Editing a nanobody against a Chloroflexota cyclase

The nanobody covers a surface of a cyclase from Chloroflexota where helices lie beside an exposed strand edge, and hydrophobic side chains mingle with charged ones. All structures and binding effects described here come from computation, and none is an experimental finding.

Target sequence: MEAGTMAHQFVPHTVDDYDRWRAAYDDHLPTRQEYGLKELGVHRGADNSNDITIVFEAESLERVMAFAESSDLKEAMIAAGVQGMPDIWFTD

Starting nanobody: QVQLQESGGGLVQAGGSLRLSCAASGSSIKDYNVGWYRQAPGKQRELLASITSWGLRAYADSVKDRFTISRDNAKNTVYLQINSLKPEDTAVYYCNSRKKDDLGRLHSYWGQGTQVTVSS

Predicted complex (target, then binder):
Amino acid sequence: MEAGTMAHQFVPHTVDDYDRWRAAYDDHLPTRQEYGLKELGVHRGADNSNDITIVFEAESLERVMAFAESSDLKEAMIAAGVQGMPDIWFTD
Amino acid sequence: QVQLQESGGGLVQAGGSLRLSCAASGSSIKDYNVGWYRQAPGKQRELLASITSWGLRAYADSVKDRFTISRDNAKNTVYLQINSLKPEDTAVYYCNSRKKDDLGRLHSYWGQGTQVTVSS
């Protein structure tokens, strides 16, 4: 049955300042909801607490990729002080 | 509008590597998000990797340790490096470019594909 299959997206990235990142991330919630993304977790690295991995869930790979390719995500990463250009990955 | 031509496929032994190219013409690829897909006979086309116009890369978990997407805007080309190939990687590999216009409409273009065949 395909109807209950969810897609997941993993966004590992390093940030300048966790508190700046957290504020920007929280402010971005309405936009994430428009794409249908549900936060499953925000994980801070044991060796570096500014290494963040976010796990998102969505109804489909199409929704995950719409967000991943959006200018909304691009601008959110800039505002949040994400260092460099992270690689992300997905499952479905 | 952009036209895409994939190349770099072929017959390769398990464990081998290939570099696939998605060469664009008619328009610059720099403004497009590009994805690499594959389709084996009787299967649905599956997304393997994508790269946005601004450089963000996404990978299917099943290939993230073996496949690398990159873009070279000066050559108007997007690449997929595919390493540690297995017989189950046998498929036609396609690139797709996509871009929204000023009215928010998505424009999407497919190449014709390149065959990758992995023998054991």

Numbering is sequential along each chain, without an antibody scheme. Initially, binder Arg57, Tyr59 and Asp61 pair their backbones with target Ile88 and Phe90, while the binder's framework Leu47 rests against target Leu61, Met65 and Phe90. Each mutant derives from, and is compared with, the working design, meaning the best so far.

The first mutant changes tryptophan 54 to phenylalanine, glycine 55 to asparagine and leucine 56 to phenylalanine, all in CDR2. On the target, Trp54 touches Lys74, Met77 and Met85, Gly55 grazes Met85, and Leu56 meets Met85, Pro86 and Ile88. The combination is predicted to be strongly deleterious. No reliable complex emerges, perhaps because the loop no longer matches this hydrophobic patch.

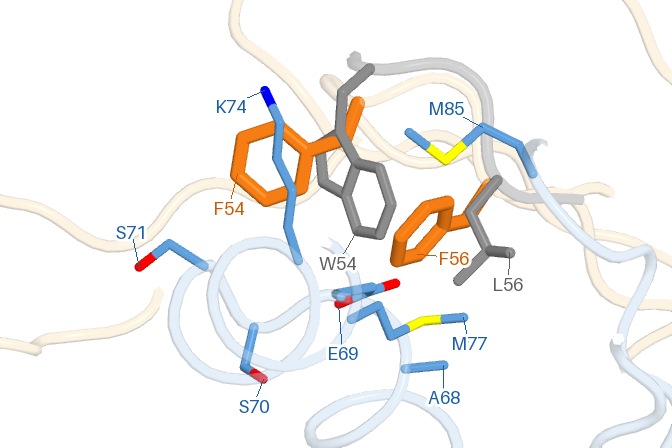
Tryptophan 54 and leucine 56 to phenylalanine (old side chains gray, new orange), with target Lys74, Met77 and Met85 (blue). Only one of the repeated predictions is pictured each time, with dashes for its possible hydrogen bonds; the discussion ignores those that don't recur across predictions.

Leucine 56 to phenylalanine is next paired with arginine 98 to lysine, at a CDR3 residue salt-bridged to target Glu69. A strongly deleterious effect is predicted, and the binder's placement is uncertain. Lysine preserves the charge, so shape at either position may be responsible.

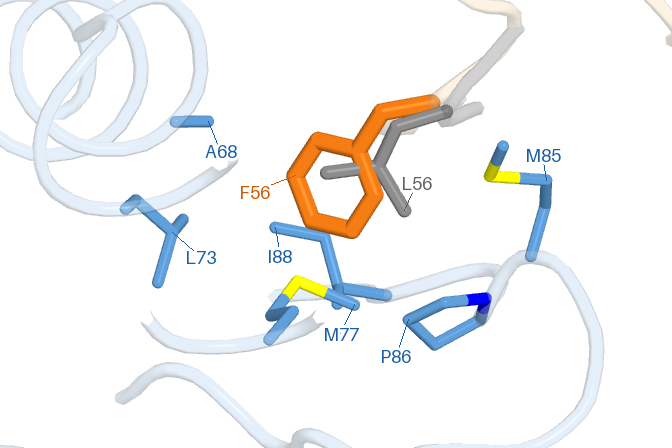
Leucine 56 to phenylalanine, near target Met85, Pro86 and Ile88.

Another mutant combines glycine 55 to phenylalanine, leucine 56 to aspartate and tyrosine 59 to glutamine. Tyr59 leans on target Asp87 besides pairing with the target backbone. The prediction is strongly deleterious, without a dependable structure. Burying aspartate among hydrophobic residues is one plausible cost.

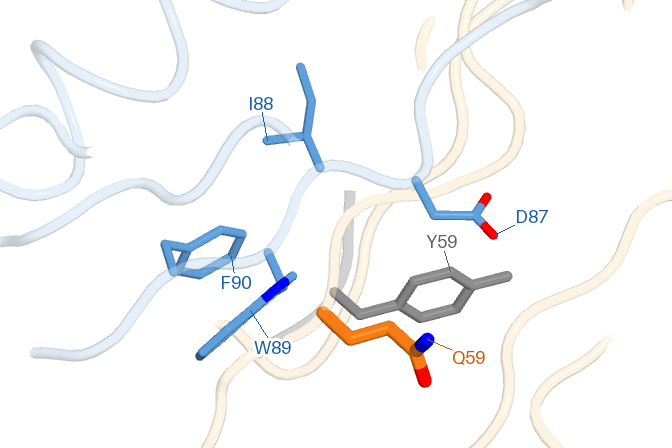
Tyrosine 59 to glutamine, alongside target Asp87 through Phe90.

Serine 50 to histidine, at a residue lightly touching target Met65 and Glu69, accompanies tryptophan 54 to glutamine. The pair is predicted to be deleterious. His50 contacts both target residues and hydrogen-bonds to Glu69, while Gln54 hydrogen-bonds to target Lys74 but leaves Met77 and Met85. Added polar contacts apparently cannot replace the indole's broad packing.

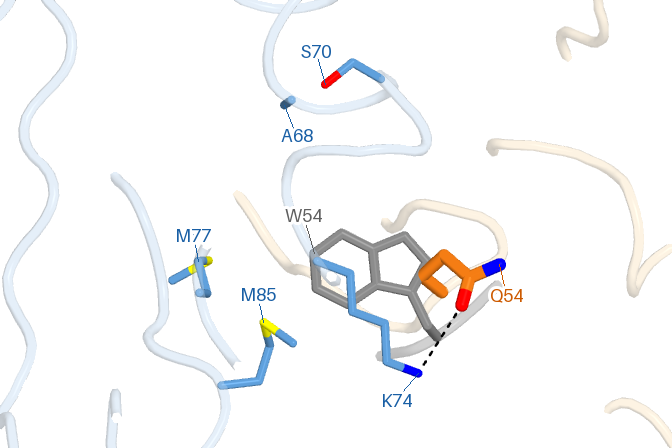
Tryptophan 54 to glutamine, beside target Lys74, Met77 and Met85.

Leucine 56 to isoleucine and arginine 98 to tyrosine revisit the hydrophobic patch and the bridge to target Glu69. Together they are predicted to be strongly deleterious. No trustworthy arrangement results; isoleucine's branching near the backbone may fit poorly, although the edits are not separated.

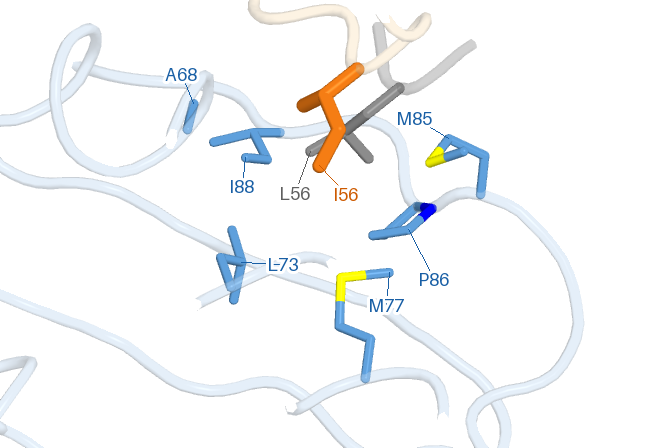
Leucine 56 to isoleucine, near target Met85, Pro86 and Ile88.

The next mutant changes arginine 57 to tyrosine, arginine 98 to tyrosine and lysine 100 to glutamate. The arginines form salt bridges with target Asp87 and Glu69 respectively, while Lys100 has no lasting partner. This mutant is predicted to be beneficial and becomes the working design. Tyr57 lies against target Met85 and hydrogen-bonds to Asp87, and Tyr98 lies against target Met65 and hydrogen-bonds to Glu62. Glu100 gains a hydrogen bond to target Tyr35 and a salt bridge with Arg63. Binder Ser50, Thr52 and Ser53 also gain helix contacts, so a broader interface probably outweighs the lost bridges.

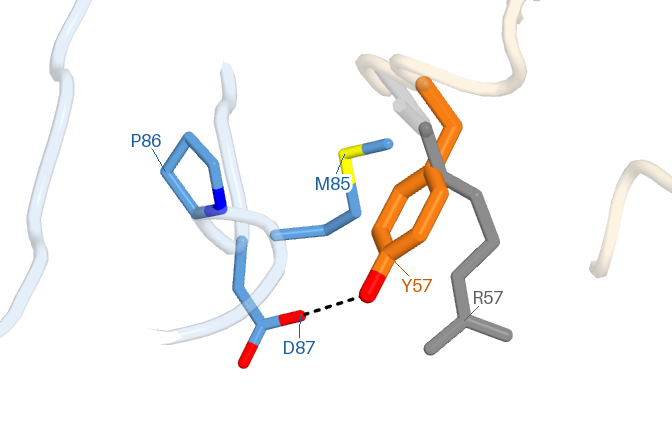
Arginine 57 to tyrosine, beside target Met85, Pro86 and Asp87.

Aspartate 31 to methionine, in CDR1 at the fringe of target Glu69, comes with glutamate 100 to leucine, at the partner of target Tyr35 and Arg63. The predicted effect is strongly deleterious, leaving no convincing complex. Leucine can make neither of glutamate's polar side-chain bonds, which likely contributes.

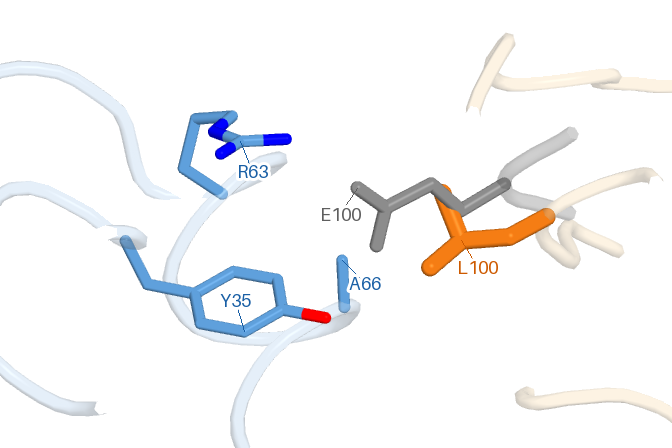
Glutamate 100 to leucine, overlaid on the earlier pose with target Tyr35 and Arg63.

Asparagine 33 to alanine, leucine 56 to aspartate and glycine 104 to valine follow. Asn33 touches target Glu69, Leu56 occupies the hydrophobic patch, and Gly104 skims target Arg63. These edits are predicted to be strongly deleterious. The binder cannot be placed reliably, as with the earlier Asp56 mutant, suggesting again that charge is unwelcome there.

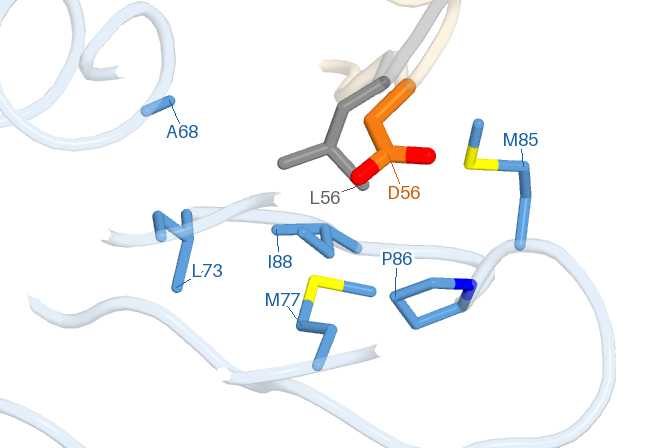
Leucine 56 to aspartate, overlaid on the earlier pose with target Met85 and Ile88.

Serine 50 to tyrosine and tyrosine 98 to aspartate alter two neighbors of target Met65, the second also bonded to Glu62. The outcome is predicted to be strongly deleterious, with no settled geometry. Tyr50 may crowd the helix, and Asp98 may repel its glutamates.

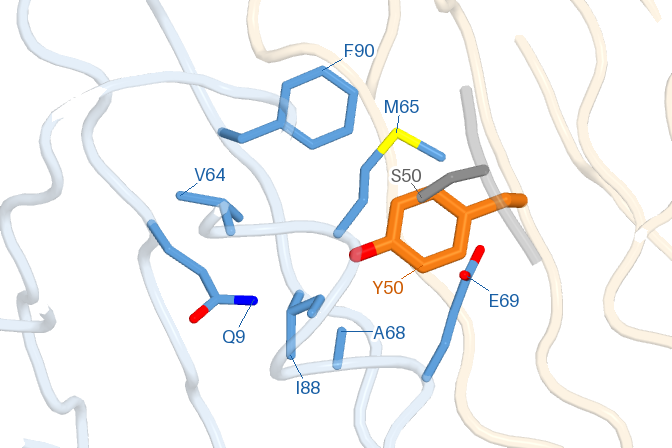
Serine 50 to tyrosine, among target Met65, Glu69, Ile88 and Phe90.

Aspartate 31 to leucine and glycine 55 to serine affect residues that only brush target Glu69 and Met85 respectively. This pair is predicted to be strongly deleterious and yields no credible complex. Such faint contacts explain little, though the CDR2 turn may need glycine's backbone freedom.

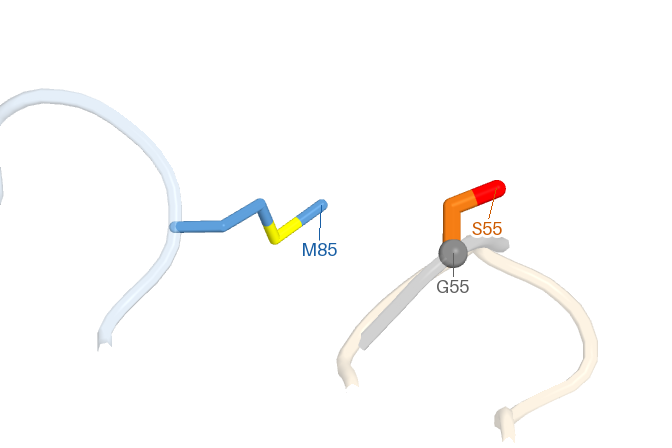
Glycine 55 to serine, overlaid on the earlier pose with target Met85.

Leucine 56 to phenylalanine now joins tyrosine 59 to histidine, at the hydrophobic patch and the backbone pairing. The prediction is strongly deleterious. Phe56 reaches target Ala68, Leu73 and Met77 but leaves Ile88, and His59 keeps the backbone bonds. Binder Leu47 and Tyr98 lose packing against target Met65 and Glu62 respectively, so the larger ring may gain local contacts while displacing others.

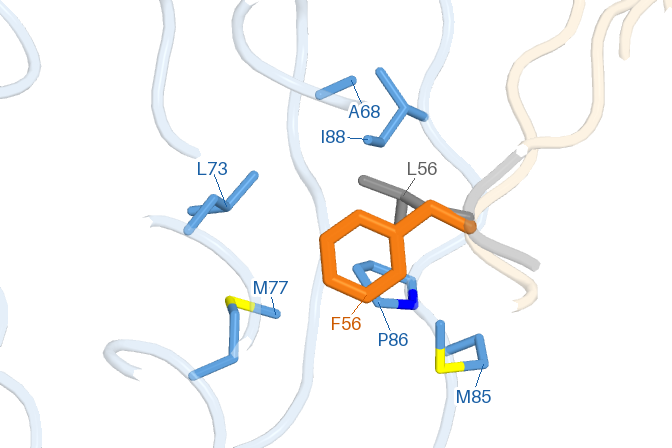
Leucine 56 to phenylalanine, among target Ala68, Leu73, Met77 and Ile88.

A further mutant carries serine 50 to threonine, glycine 55 to asparagine and glycine 104 to arginine. Ser50 rests on target Met65, while the glycines graze target Met85 and Arg63. It is predicted to be strongly deleterious, and its orientation is unresolved. Losing Gly55 is again a possible cause.

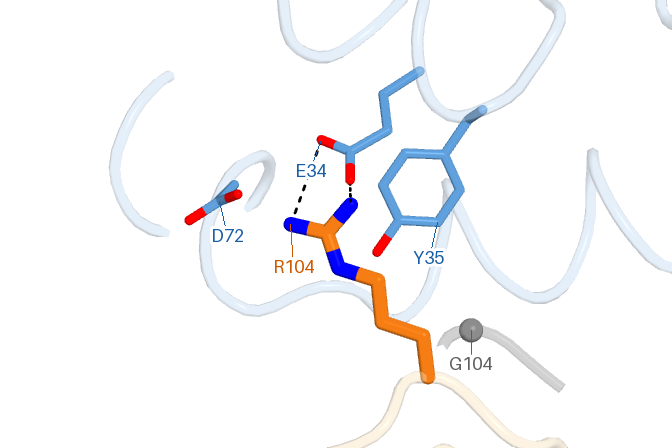
Glycine 104 to arginine, with target Glu34, Tyr35 and Asp72.

Tyrosine 57 to arginine is combined with leucine 106 to lysine. Tyr57 touches target Met85 and Asp87, and Leu106 touches target Glu62 and Arg63. A deleterious effect is predicted. Arg57 and Lys106 form salt bridges with target Asp87 and Glu62 respectively, but binder Ser50, Thr52 and Ser53 lose their recently gained contacts. Close seating of CDR2 seems more valuable than these charge pairs.

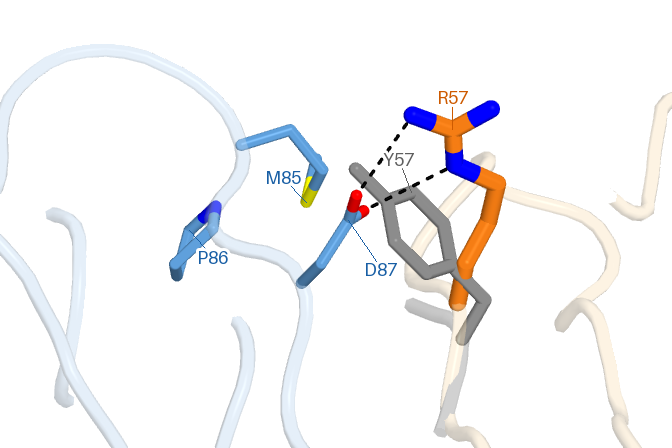
Tyrosine 57 to arginine, beside target Met85, Pro86 and Asp87.

Asparagine 33 to tyrosine and tyrosine 57 to valine replace partners of target Glu69 and of Met85 and Asp87. They are predicted to be strongly deleterious. Tyr33 adds contact with target Met65, but Val57 scarcely reaches the target, and binder Ser50, Leu56 and Tyr98 each lose packing. Extra bulk at one site or too little at the other could unseat the binder.

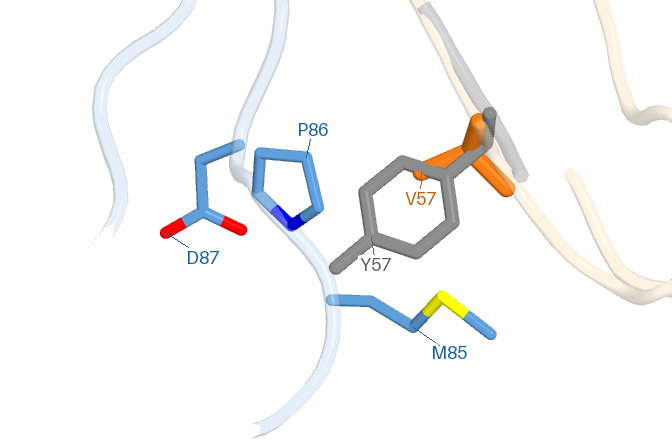
Tyrosine 57 to valine, beside target Met85, Pro86 and Asp87.

Lysine 99 to tyrosine and arginine 105 to glutamate change CDR3 residues with no persistent target contact. The mutant is predicted to be beneficial and is carried forward. Neither new residue engages the target, and binder Asn33 loses its contact with target Glu69, so contacts do not explain the gain. Less positive charge may suit this acidic target.

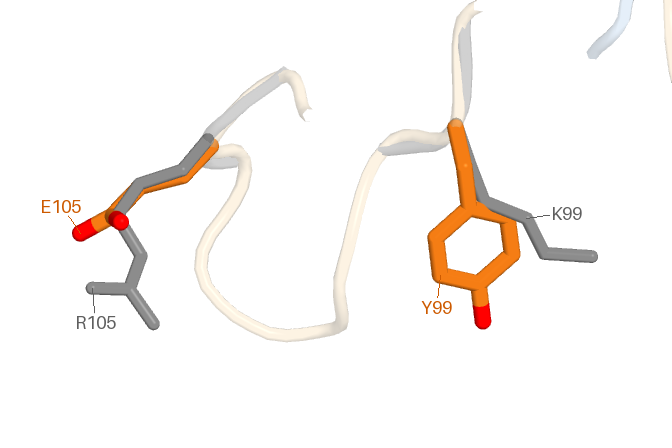
Lysine 99 to tyrosine and arginine 105 to glutamate, with no target residue near enough to draw.

Isoleucine 29 to aspartate and serine 108 to aspartate likewise concern residues lacking a regular target partner. The predicted effect is beneficial, and both edits enter the working design. Neither aspartate makes a lasting contact, but binder Asn33 regains target Glu69 and hydrogen-bonds to the Met65 backbone. Against this, binder Asp31 approaches the like-charged Glu69, and binder Asp61 and Tyr98 release target Thr91 and Met65 respectively. An indirect effect through loop shape or overall charge is plausible.

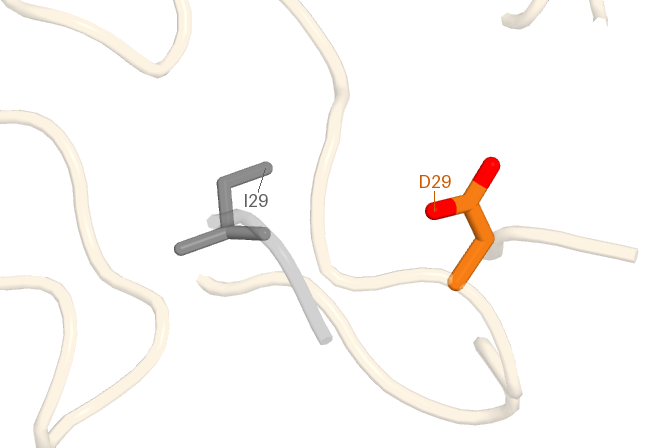
Isoleucine 29 to aspartate, with the old binder overlaid on the new pose and no target residue in range.

Serine 53 to valine, tyrosine 57 to arginine and tyrosine 59 to valine come next. The old residues hydrogen-bond to target Glu69, Asp87 and the backbone of Ile88 and Phe90, respectively. The set is predicted to be strongly deleterious. Val59 preserves the backbone pairing and Arg57 bridges to Asp87, but Val53 loses touch with the target. The missing serine hydroxyl and aromatic rings may all contribute.

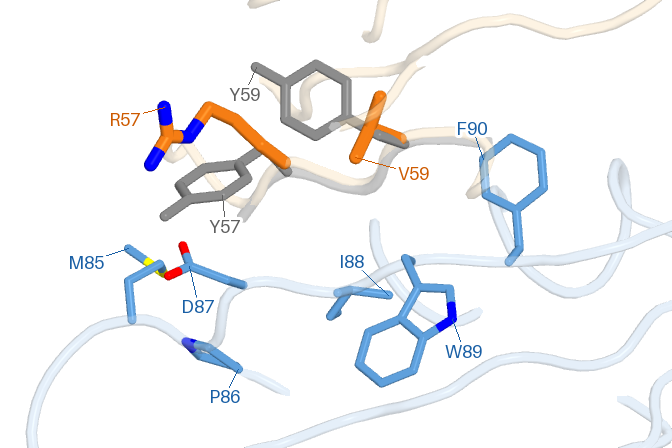
Tyrosine 57 to arginine and tyrosine 59 to valine, along target Met85 through Phe90.

Glycine 55 to glutamate, tyrosine 59 to tryptophan and glutamate 100 to threonine span the interface. Gly55 borders target Met85, Tyr59 pairs with the strand edge, and Glu100 by now bonds to target Ser70 as well as Tyr35 and Arg63. The prediction is strongly deleterious, with no well-defined complex. A strained turn or the missing salt bridge could account for it.

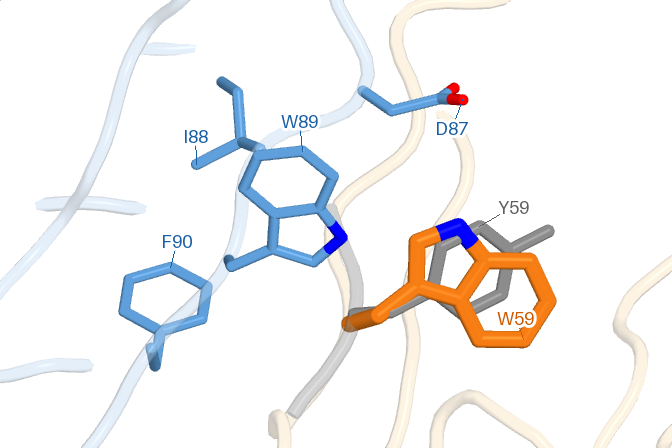
Tyrosine 59 to tryptophan, alongside target Asp87 through Phe90.

Tyrosine 57 to arginine, tyrosine 98 to arginine and tyrosine 99 to lysine restore starting residues. At this stage Tyr57 touches target Asp87, Tyr98 meets target Glu62 and Ala66, and Tyr99 reaches target Glu69. The reversion is predicted to be strongly deleterious. The original salt bridges return, but Lys99 finds no partner, and binder Asn33 and Ser50 lose their contacts with target Met65. Aromatic packing appears to serve better here than complementary charge.

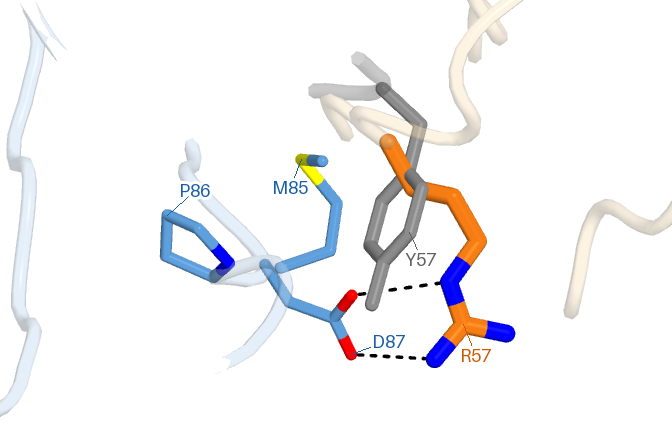
Tyrosine 57 to arginine, near target Met85, Pro86 and Asp87.

The best design overall carries Asp29, Tyr57, Tyr98, Tyr99, Glu100, Glu105 and Asp108. Together these edits are predicted to be strongly beneficial relative to the start, and the interface is modelled with confidence.

Final nanobody: QVQLQESGGGLVQAGGSLRLSCAASGSSDKDYNVGWYRQAPGKQRELLASITSWGLYAYADSVKDRFTISRDNAKNTVYLQINSLKPEDTAVYYCNSYYEDDLGELHDYWGQGTQVTVSS

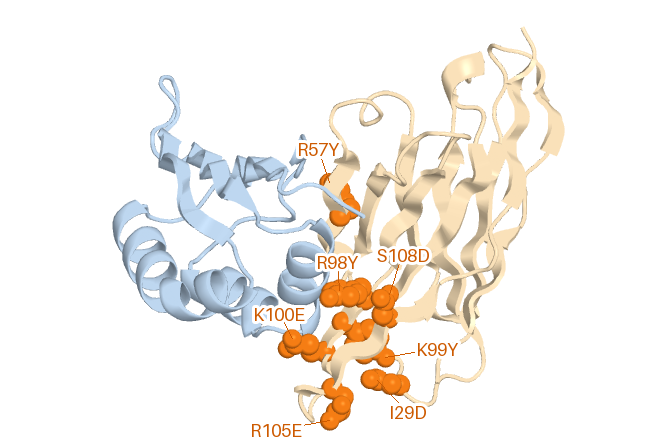
The final complex, with the target pale blue, the binder pale orange and side chains that differ from the start as orange spheres.

The predictions favor a binder that pairs the backbone of positions 59 and 61 with target Ile88 and Phe90, supported by its own Leu47, Ala58 and Ala60. They favor a broad aromatic at 54, glycine at 55 and leucine at 56 over the hydrophobic patch around target Met85, with small polar residues at 33, 50 and 53 against the helix bearing Met65 and Glu69. Tyrosines at binder positions 57, 98 and 99 suit the target's acidic residues, and glutamate at 100 suits target Tyr35 and Arg63. A more negative binder also fares better, possibly indirectly.

The predictions disfavor charge or altered shape at binder position 56, bulk at 50 or 55, and exchanging the tyrosines for basic residues merely to form salt bridges. Because every mutant combines edits, these preferences are inferences from recurring patterns, and none is established for a single residue alone.